The target is the acyl carrier protein from Bacteria, possibly only one domain of it, and the binder is a nanobody of 120 residues, numbered sequentially along the chain rather than by an antibody scheme.

Target sequence: MAENVEVEKEIVSIISEISGFEEEEITPDKNFFEDLEVDSIKAIEITVALEKKFKISVRDEDIPNITTIKQAVDLVNNLLNAKES

Starting nanobody sequence: QVQLQESGGGLVQAGGSLRLSCAASGSISYIFARGWYRQAPGKQRELVAAIWRYVPPMYANSVKGRFTISRDNAANTVYLQMNSLKPEDTAVYYCNVIQREEDREYNIYWGQGTQVTVSS

Folding the sequences together gives this model.
């Protein structure tokens, strides 16, 4: 099971690999679309990587509404908690 | 299978405007997102604009305030209005569609491209 800090670190790593930005540039206040150039294709690629890494299923309508690291971490943790039940 | 056809490109003087169209046909189902990308000679393809179902459109910083993406769902067509064009906007412009399939997969379809040339 992933801890909150471990989840955040993995999410930042995945975003860094796909967006091309350094992990140090991927801070909690950055907007994925405006600041990190995460377009629709990259958003799908990030989502698929998260689903694979954490063994979760992300709803299509949630993908474009997740615009910050905090929101991504919250989503992943919520989905992991649902699996534990 | 989705086919995309771009149109509306051409030669225009700096400061001018063009409107690109991208019509989708074929086996159209749930379209998650549509976008415009461009590729100048010797450069990598880059995002210009994207339109999603649930959020405001996104734009590359280099075109923000000058370009507007819009759609006509009845015509399965997306548009790119390009105003205040600059020579650095010269590129082949490609549209794409990201379609959600019934098997929980996403497919990405690309058009063949339309040339936009902006003279100084």
């Amino acid at each position: 099971m992933a801890e909150n800090v471990e989840v955040e670190k993995e999410i930042v790593s995945i975003i860094s690999e796909i967006s091309g930005f350094e992990e140090e540039e991927i801070t909690p206040d950055k907007n994925f679309f405006e600041d990190l150039e995460v377009d629709s294709i990259k958003a799908i690629e990030i989502t698929v990587a998260l689903e694979k890494k954490f063994k979760i299923s992300v709803r299509d309508e949630d993908i474009p509404n997740i615009t910050t690291i905090k929101q991504a971490v919250d989503l992943v943790n919520n989905l992991l908690n649902a699996k534990e039940s | 299978q989705v086919q995309l056809q771009e149109s509306g490109g051409g030669l225009v003087q700096a400061g001018g405007s063009l409107r690109l169209s991208c019509a989708a046909s074929g086996s159209i189902s749930y379209i998650f997102a549509r976008g415009w990308y461009r590729q100048a000679p010797g450069k990598q393809r880059e995002l210009v604009a994207a339109i999603w179902r649930y959020v405001p459109p996104m734009y590359a910083n280099s075109v923000k305030g000058r370009f507007t993406i819009s759609r006509d769902n009845a015509a399965n067509t997306v548009y790119l209005q390009m105003n205040s064009l600059k020579p650095e906007d010269t590129a082949v412009y490609y549209c794409n569609v990201i379609q959600r399939e019934e098997d929980r997969e996403y497919n990405i379809y690309w058009g063949q491209g339309t040339q936009v040339t902006v003279s100084s």

Every structure here is a computed model, and every verdict on binding is a prediction resting on a score of that modelled interface, not a measurement.

The first design carried two edits in CDR3, R100N and I108Y. In the starting nanobody, which served as the first working design, R100 packed against the target's D60 and formed a salt bridge with it, while I108 lay on the target's I41. By the score the pair came out level with the working design, so the starting sequence was kept. N100 replaced the salt bridge with a hydrogen bond to D60, and Y108 still packed on I41. Both new side chains kept a plausible partner, which may be why little changed.

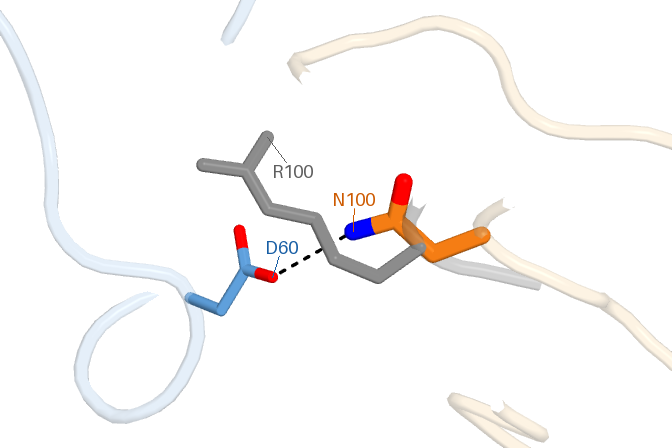
Close-up of R100N, with the old side chain in gray, the new one in orange and the target's D60 in blue. In every panel, a dashed line is a polar contact in that particular model; the text goes by what most predictions agree on, which may be fewer bonds.

Next came I98Y with Y106L, again in CDR3 and again on the starting sequence. I98 sat against the target's S40, I41 and I44; Y106 packed on I44 and hydrogen-bonded to D60. This design was inferior by the score and was dropped. The model gave no trustworthy placement for either new side chain, so there are no new contacts to compare. One possible reason is that leucine at 106 gave up both the aromatic ring and the polar hydroxyl, but the two edits cannot be separated here.

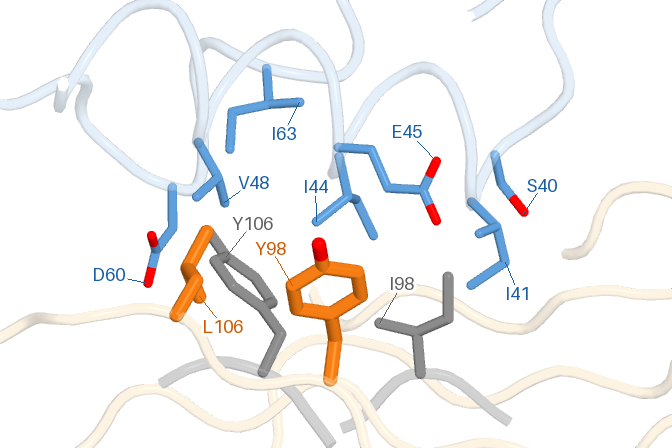
Close-up of I98Y and Y106L, with the target's S40, I41, I44, E45, V48, D60 and I63.

The third design changed position 106 alone: Y106R, replacing the tyrosine that rested on the target's I44 and hydrogen-bonded to D60. By the score it was inferior, and the working design stayed as it was. The arginine could not be placed with confidence. Although its positive charge might have been expected to suit D60, it brings no aromatic ring to lay on I44, and that loss probably mattered more.

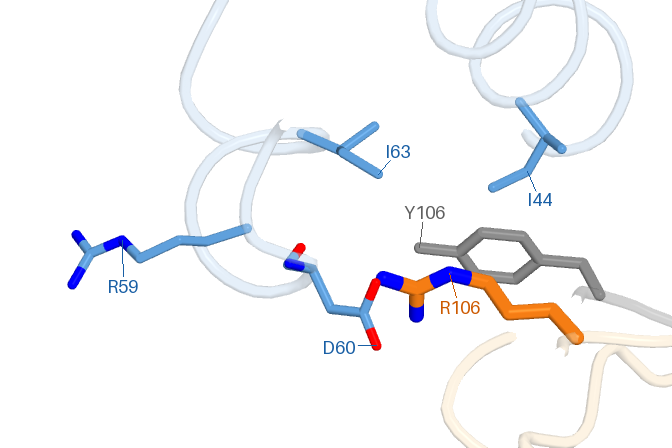
Close-up of Y106R, the variant laid onto the earlier design's pose, with the target's I44, R59, D60 and I63.

Q99K followed, one residue before R100 in CDR3. Q99 had no steady contact with the target. The edit proved superior by the score, and the nanobody carrying K99 became the working design. K99 made no steady contact either. The differences lay nearby: R100 now also packed on I44 and added a salt bridge with E51, while Y106 gained packing on E45 and lost its hydrogen bond to D60. An added positive charge facing a strongly acidic target may help even without a direct partner, though the contacts do not prove it.

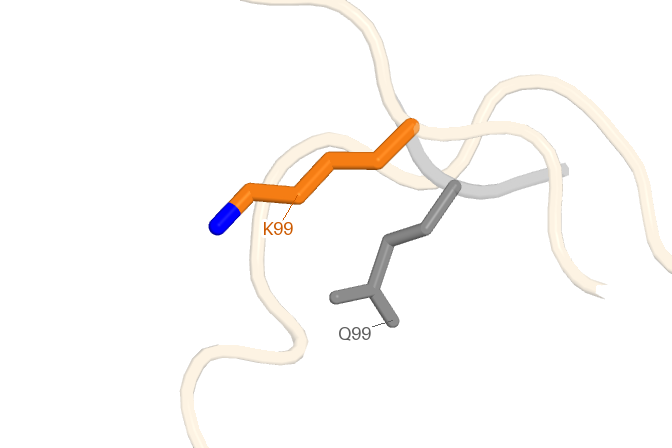
Close-up of Q99K, where no target residue is close enough to be drawn.

On that new background, the fifth design paired N96W with R100Y, both in CDR3. N96 lay only at the edge of the target's I41. R100 was far busier, packing on I44 and D60 and forming salt bridges with E51 and D60. The result was far inferior by the score, and neither edit was carried forward. Neither new side chain had a reliable modelled position. Tyrosine cannot supply the positive charge that had faced two acids, a likely part of the trouble, but the large tryptophan at 96 may share the blame.

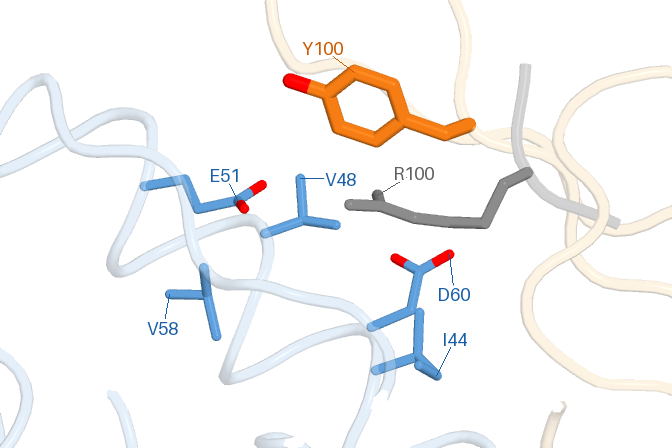
Close-up of R100Y, with the target's I44, V48, E51, V58 and D60.

F32L then altered CDR1, where F32 packed on the target's I44, D60 and I63. The score put this design level with the working design, which therefore kept its phenylalanine. L32 was left packing on D60 alone. Elsewhere W52 gained a hydrogen bond to S40 and packing on I44, whereas R100 lost its contact with I44 and its salt bridge with E51, and Y106 let go of E45. Leucine is smaller but still greasy, which may explain why the exchange was tolerated.

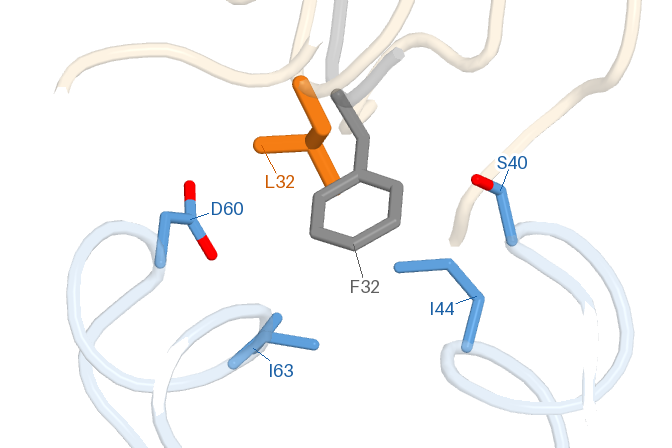
Close-up of F32L, with the target's S40, I44, D60 and I63.

The seventh design also changed F32, this time to isoleucine, and added a CDR3 edit: F32I with I98R. F32 still covered I44, D60 and I63, and I98 still sat against S40, I41 and I44. Together the edits were far inferior by the score, and the working design did not move. The model was confident of neither new side chain's position. A charged arginine is a poor substitute for a greasy residue beside I41 and I44, so I98R is a reasonable suspect, though F32I was never tried by itself.

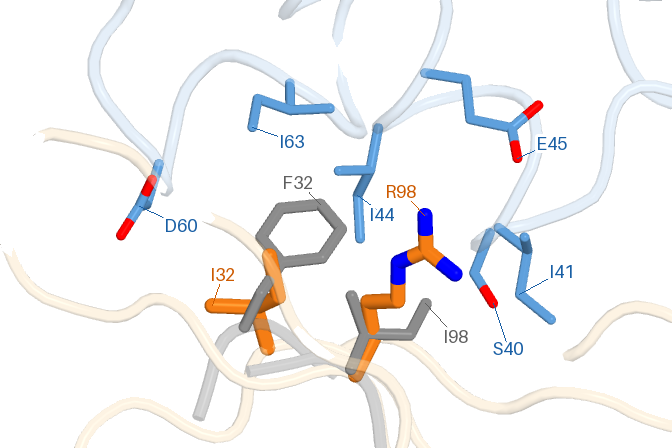
Close-up of F32I and I98R, with the target's S40, I41, I44, E45, D60 and I63.

F32L returned in the eighth design, now with Y59F in CDR2. Y59 merely grazed the target's F33, and F32 had the same three partners as before. Here too the score showed no real difference, and both edits were left out. L32 packed on I44 and D60, and F59 kept the same marginal proximity to F33. W52 picked up I44 as R100 released it. Removing a hydroxyl that had no listed hydrogen bond would be expected to cost little.

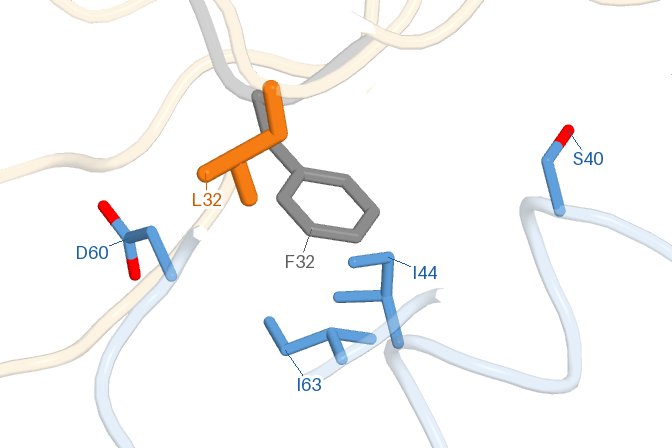
Close-up of F32L from the design that also carried Y59F, with the target's S40, I44, D60 and I63.

The ninth design joined F32L to another CDR2 edit, Y54T. Y54 packed on the target's E61, at the margin of the interface, while F32 covered I44, D60 and I63. This combination was superior by the score and became the working design, with L32 and T54 both carried forward. L32 packed on I44 and D60, and T54 was left hardly in contact with E61. W52 gained I44, while R100 lost both I44 and its salt bridge with E51. Since F32L alone had come out level on the same background, the gain seems to depend on Y54T. The contacts do not show why, as more were lost than won.

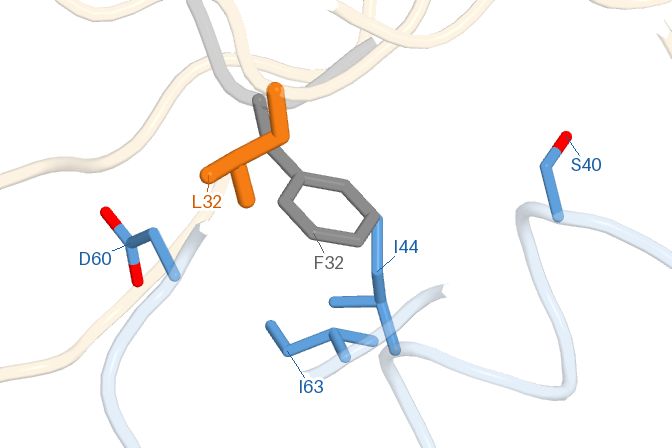
Close-up of F32L from the design that also carried Y54T, with the target's S40, I44, D60 and I63.

Position 32 changed again in the next design, L32H, together with R100E in CDR3. L32 packed on the target's I44 and D60, and R100 held a salt bridge with D60. By the score this was far inferior, so L32 and R100 were retained. H32 hydrogen-bonded to D60 and packed on it, but no longer reached I44. E100 placed a negative charge close to D60, and R104 gained packing on E51. Repulsion between E100 and D60 is the plainest explanation, though L32H may have contributed.

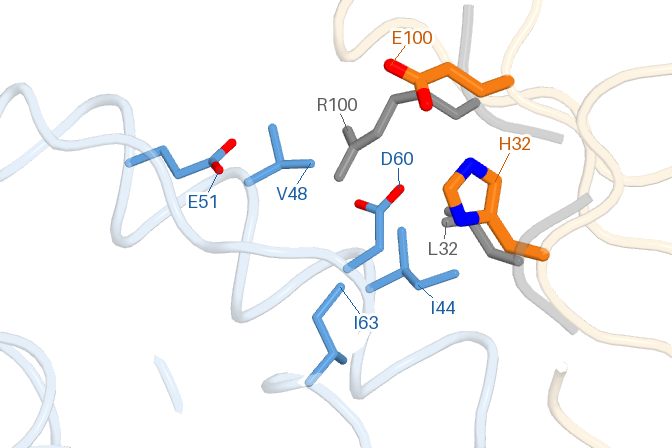
Close-up of L32H and R100E, with the target's I44, V48, E51, D60 and I63.

The design after that combined A50S in CDR2 with R100S in CDR3. A50 lay at the fringe of the target's S40; R100 still had its salt bridge with D60. Despite several new polar contacts, the design was far inferior by the score and was set aside. S50 hydrogen-bonded to S40, W52 did the same, and Y106 regained a hydrogen bond to D60. S100, however, scarcely reached D60. Serine is short and uncharged, so the lost salt bridge may have outweighed those gains, although A50S was not tested separately.

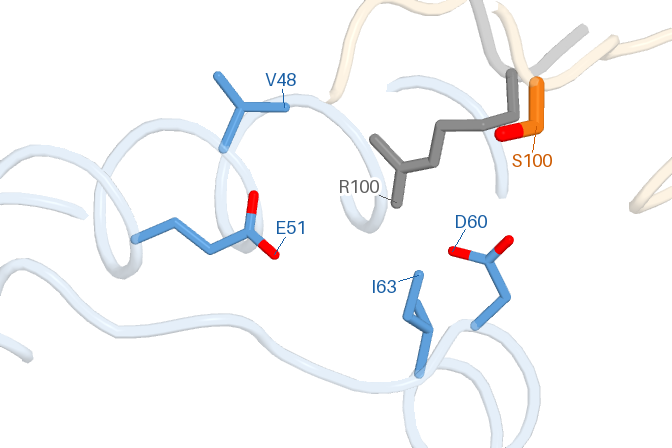
Close-up of R100S, with the target's V48, E51, D60 and I63.

A33W was a single edit in CDR1, at a small residue sitting close to the target's S40 with hardly any contact. The score judged it far inferior, and A33 remained. The tryptophan had no dependable modelled position. Its size is the likely problem: alanine was already near the target, leaving little evident room for a much larger side chain.

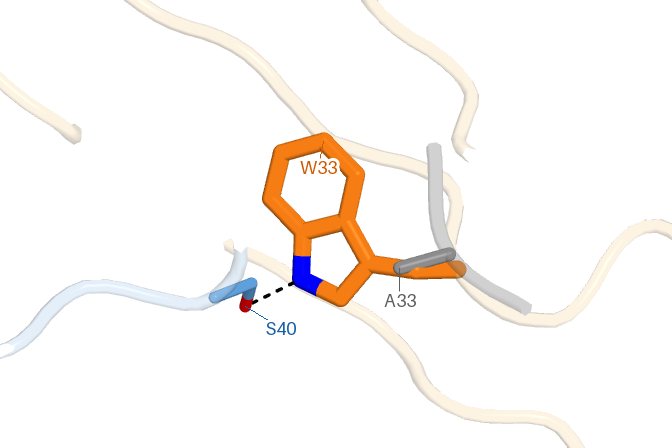
Close-up of A33W, with the target's S40.

Two edits away from the main contacts came next, I28L in CDR1 and R53G in CDR2. Neither I28 nor R53 had a steady contact with the target. The pair was superior by the score, and L28 and G53 entered the working design. L28 still touched nothing steadily, and G53 only skirted P64. Elsewhere R100 regained its salt bridge with E51, E105 formed one with the target's K52, and W52 lost its packing on I44. The new salt bridges suit the charges involved, but how these edits led to them is unclear, as is which edit mattered.

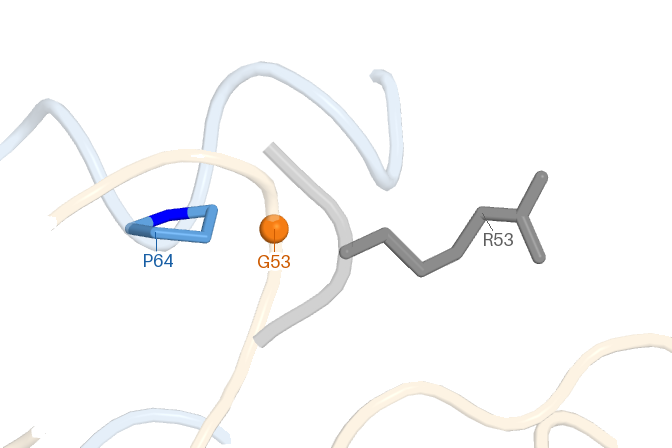
Close-up of R53G, with the target's P64.

The following design made A33V in CDR1 and Y106F in CDR3. A33 sat at the edge of the target's S40 and I44, while Y106 packed on I44, E45 and V48. Taken together they were inferior by the score, and the working design stood. V33 now packed on S40, and F106 kept I44 and V48 but not E45. L32 lost I44, M58 lost S40, and R104 lost its hydrogen bond to the backbone of V58. The added bulk at 33 may have disturbed its neighbours, but this design alone cannot separate the two edits.

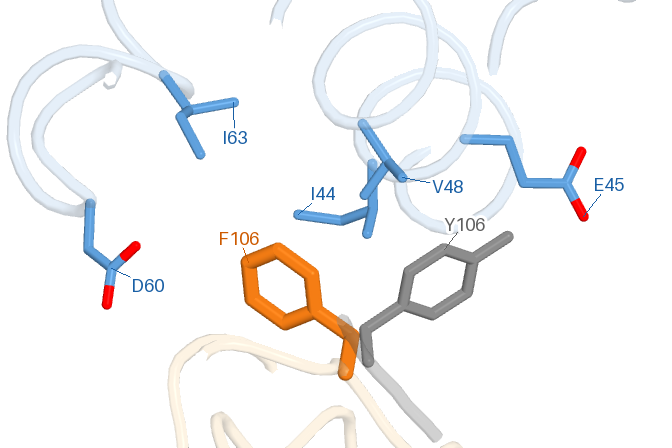
Close-up of Y106F from the design that also carried A33V, with the target's I44, E45, V48, D60 and I63.

A50Q and Y59D, both in CDR2, were then combined. A50 remained at the fringe of S40 and Y59 at the fringe of F33. This design was inferior by the score, and neither edit was kept. Q50 hydrogen-bonded to S40 through both its side chain and its backbone, yet M58 lost D39 and S40, and K64 lost its salt bridge with the target's E34. D59 stayed only marginally near F33, where a negative charge is a poor match for an aromatic ring. That may have hurt, but the share of each edit is unknown.

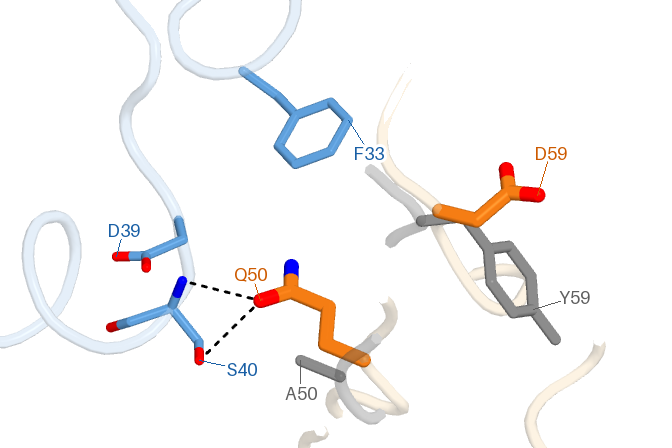
Close-up of A50Q and Y59D, with the target's F33, D39 and S40.

Y30G in CDR1 and E105D in CDR3 made up the next design. Y30 had no steady contact with the target, whereas E105 held the salt bridge with K52. The score found the design level with its parent, and the working design was unchanged. G30 remained without a steady contact, and D105 preserved the salt bridge. Aspartate is shorter than glutamate but carries the same charge, which fits the neutral result.

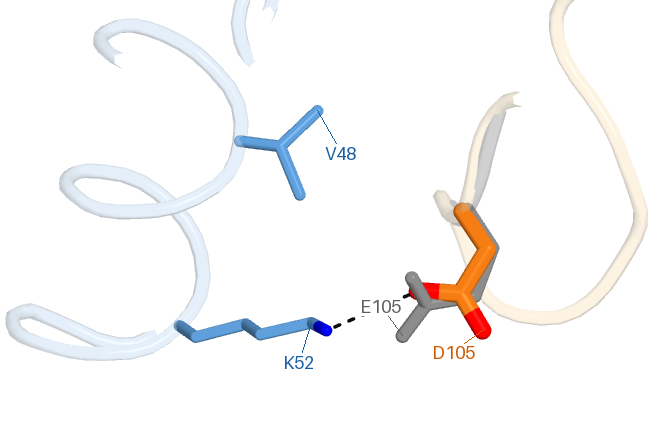
Close-up of E105D from the design that also carried Y30G, with the target's V48 and K52.

E105D appeared again, now beside Y106F, so both edits lay in CDR3. E105 was paired with K52, and Y106 rested on I44, E45 and V48. Once more there was no real difference by the score, and the working design kept its glutamate and tyrosine. D105 held K52, and F106 packed on the same three residues as the tyrosine. The aromatic ring, rather than the hydroxyl, therefore seems to do most of the work at 106. This result also shifts suspicion for the earlier A33V and Y106F pair towards A33V.

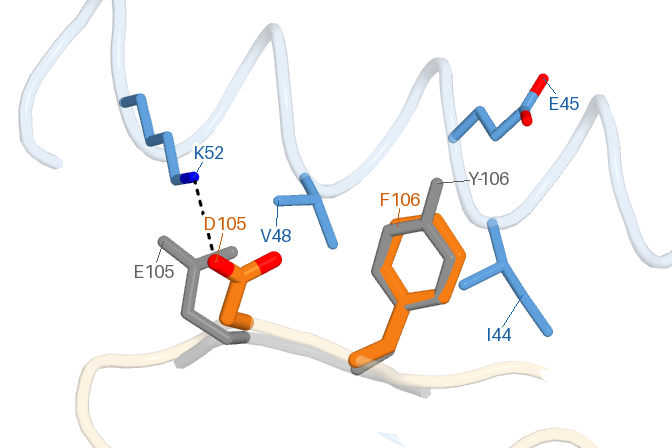
Close-up of Y106F and E105D, with the target's I44, E45, V48 and K52.

P56I in CDR2 was the next partner for E105D. P56 had no steady contact with the target, and E105 was still bridged to K52. The design was inferior by the score, and P56 stayed in place. I56 made no steady contact, D105 kept its salt bridge, W52 gained I44, and V55 lost its packing on P64. Because E105D had twice been part of a level result, P56I is the likelier culprit. Proline is unusually rigid, so replacing it may have shifted the loop that presents V55.

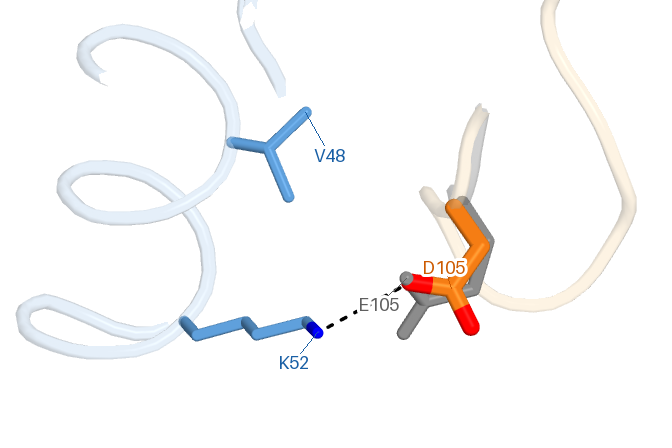
Close-up of E105D from the design that also carried P56I, with the target's V48 and K52.

I108V trimmed a CDR3 side chain that packed on the target's I41. The design was level by the score, so I108 was retained. V108 still packed on I41. Valine is slightly smaller but equally greasy, which is probably enough for this contact.

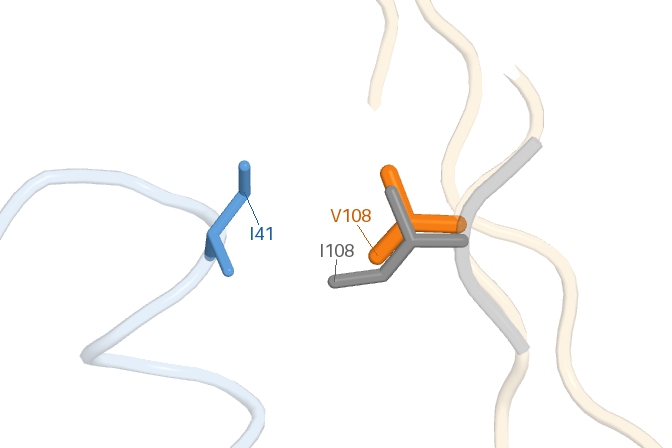
Close-up of I108V, with the target's I41.

The best design overall was therefore the one carrying Q99K, F32L, Y54T, I28L and R53G, and it was far superior to the starting nanobody by the score.

Final nanobody sequence: QVQLQESGGGLVQAGGSLRLSCAASGSLSYILARGWYRQAPGKQRELVAAIWGTVPPMYANSVKGRFTISRDNAANTVYLQMNSLKPEDTAVYYCNVIKREEDREYNIYWGQGTQVTVSS

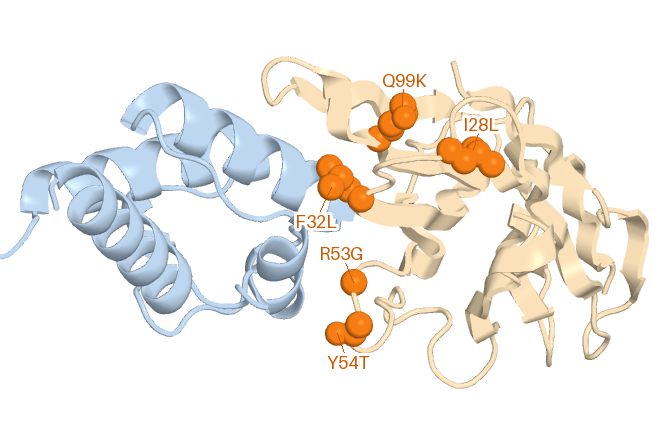
The whole final complex, with the target in pale blue, the binder in pale orange and the side chains that differ from the start as orange spheres.

This target offers a greasy strip edged with acids, and the predictions favor a binder that matches both. At the center lie the target's I41 and I44, with V48, I63 and P64 around them. In the final model, I98 and I108 cover the isoleucines, and W52 reaches S40, A43, I63 and P64. Position 108 needs something that can pack on I41: valine did as well as isoleucine, and tyrosine was tolerated alongside R100N. Position 98 is best left greasy and of moderate size, since both designs that changed it fared worse, though each carried a second edit. Position 32 accepted leucine in place of phenylalanine, while the isoleucine and histidine versions failed only in company with other edits.

Position 106 wants an aromatic ring against I44, E45 and V48. Phenylalanine could stand in for tyrosine, whereas arginine could not, and leucine failed as part of a pair. Around this strip, positive charge is favored. R100 faces E51 and D60, R104 faces E51, and K64 faces E34. Asparagine at 100 was tolerated in the starting background, but tyrosine, glutamate and serine all appeared in designs that fell far behind, so arginine is the safer choice and a negative charge there the one to avoid most. K99 helped by itself without touching the target. The exception is the target's K52, which suits an acid at 105, either glutamate or aspartate.

The small residues near S40 deserve restraint. Tryptophan at 33 was strongly disfavored, and valine there is suspect. At position 50, serine and glutamine both gained hydrogen bonds to S40 in designs that still lost ground, so an extra hydrogen bond is no guarantee of a better prediction. At the rim, threonine at 54 and the joint change to L28 and G53 were favorable, although their contacts give little explanation. P56 is better left alone, as replacing it probably weakened the design even though it does not touch the target.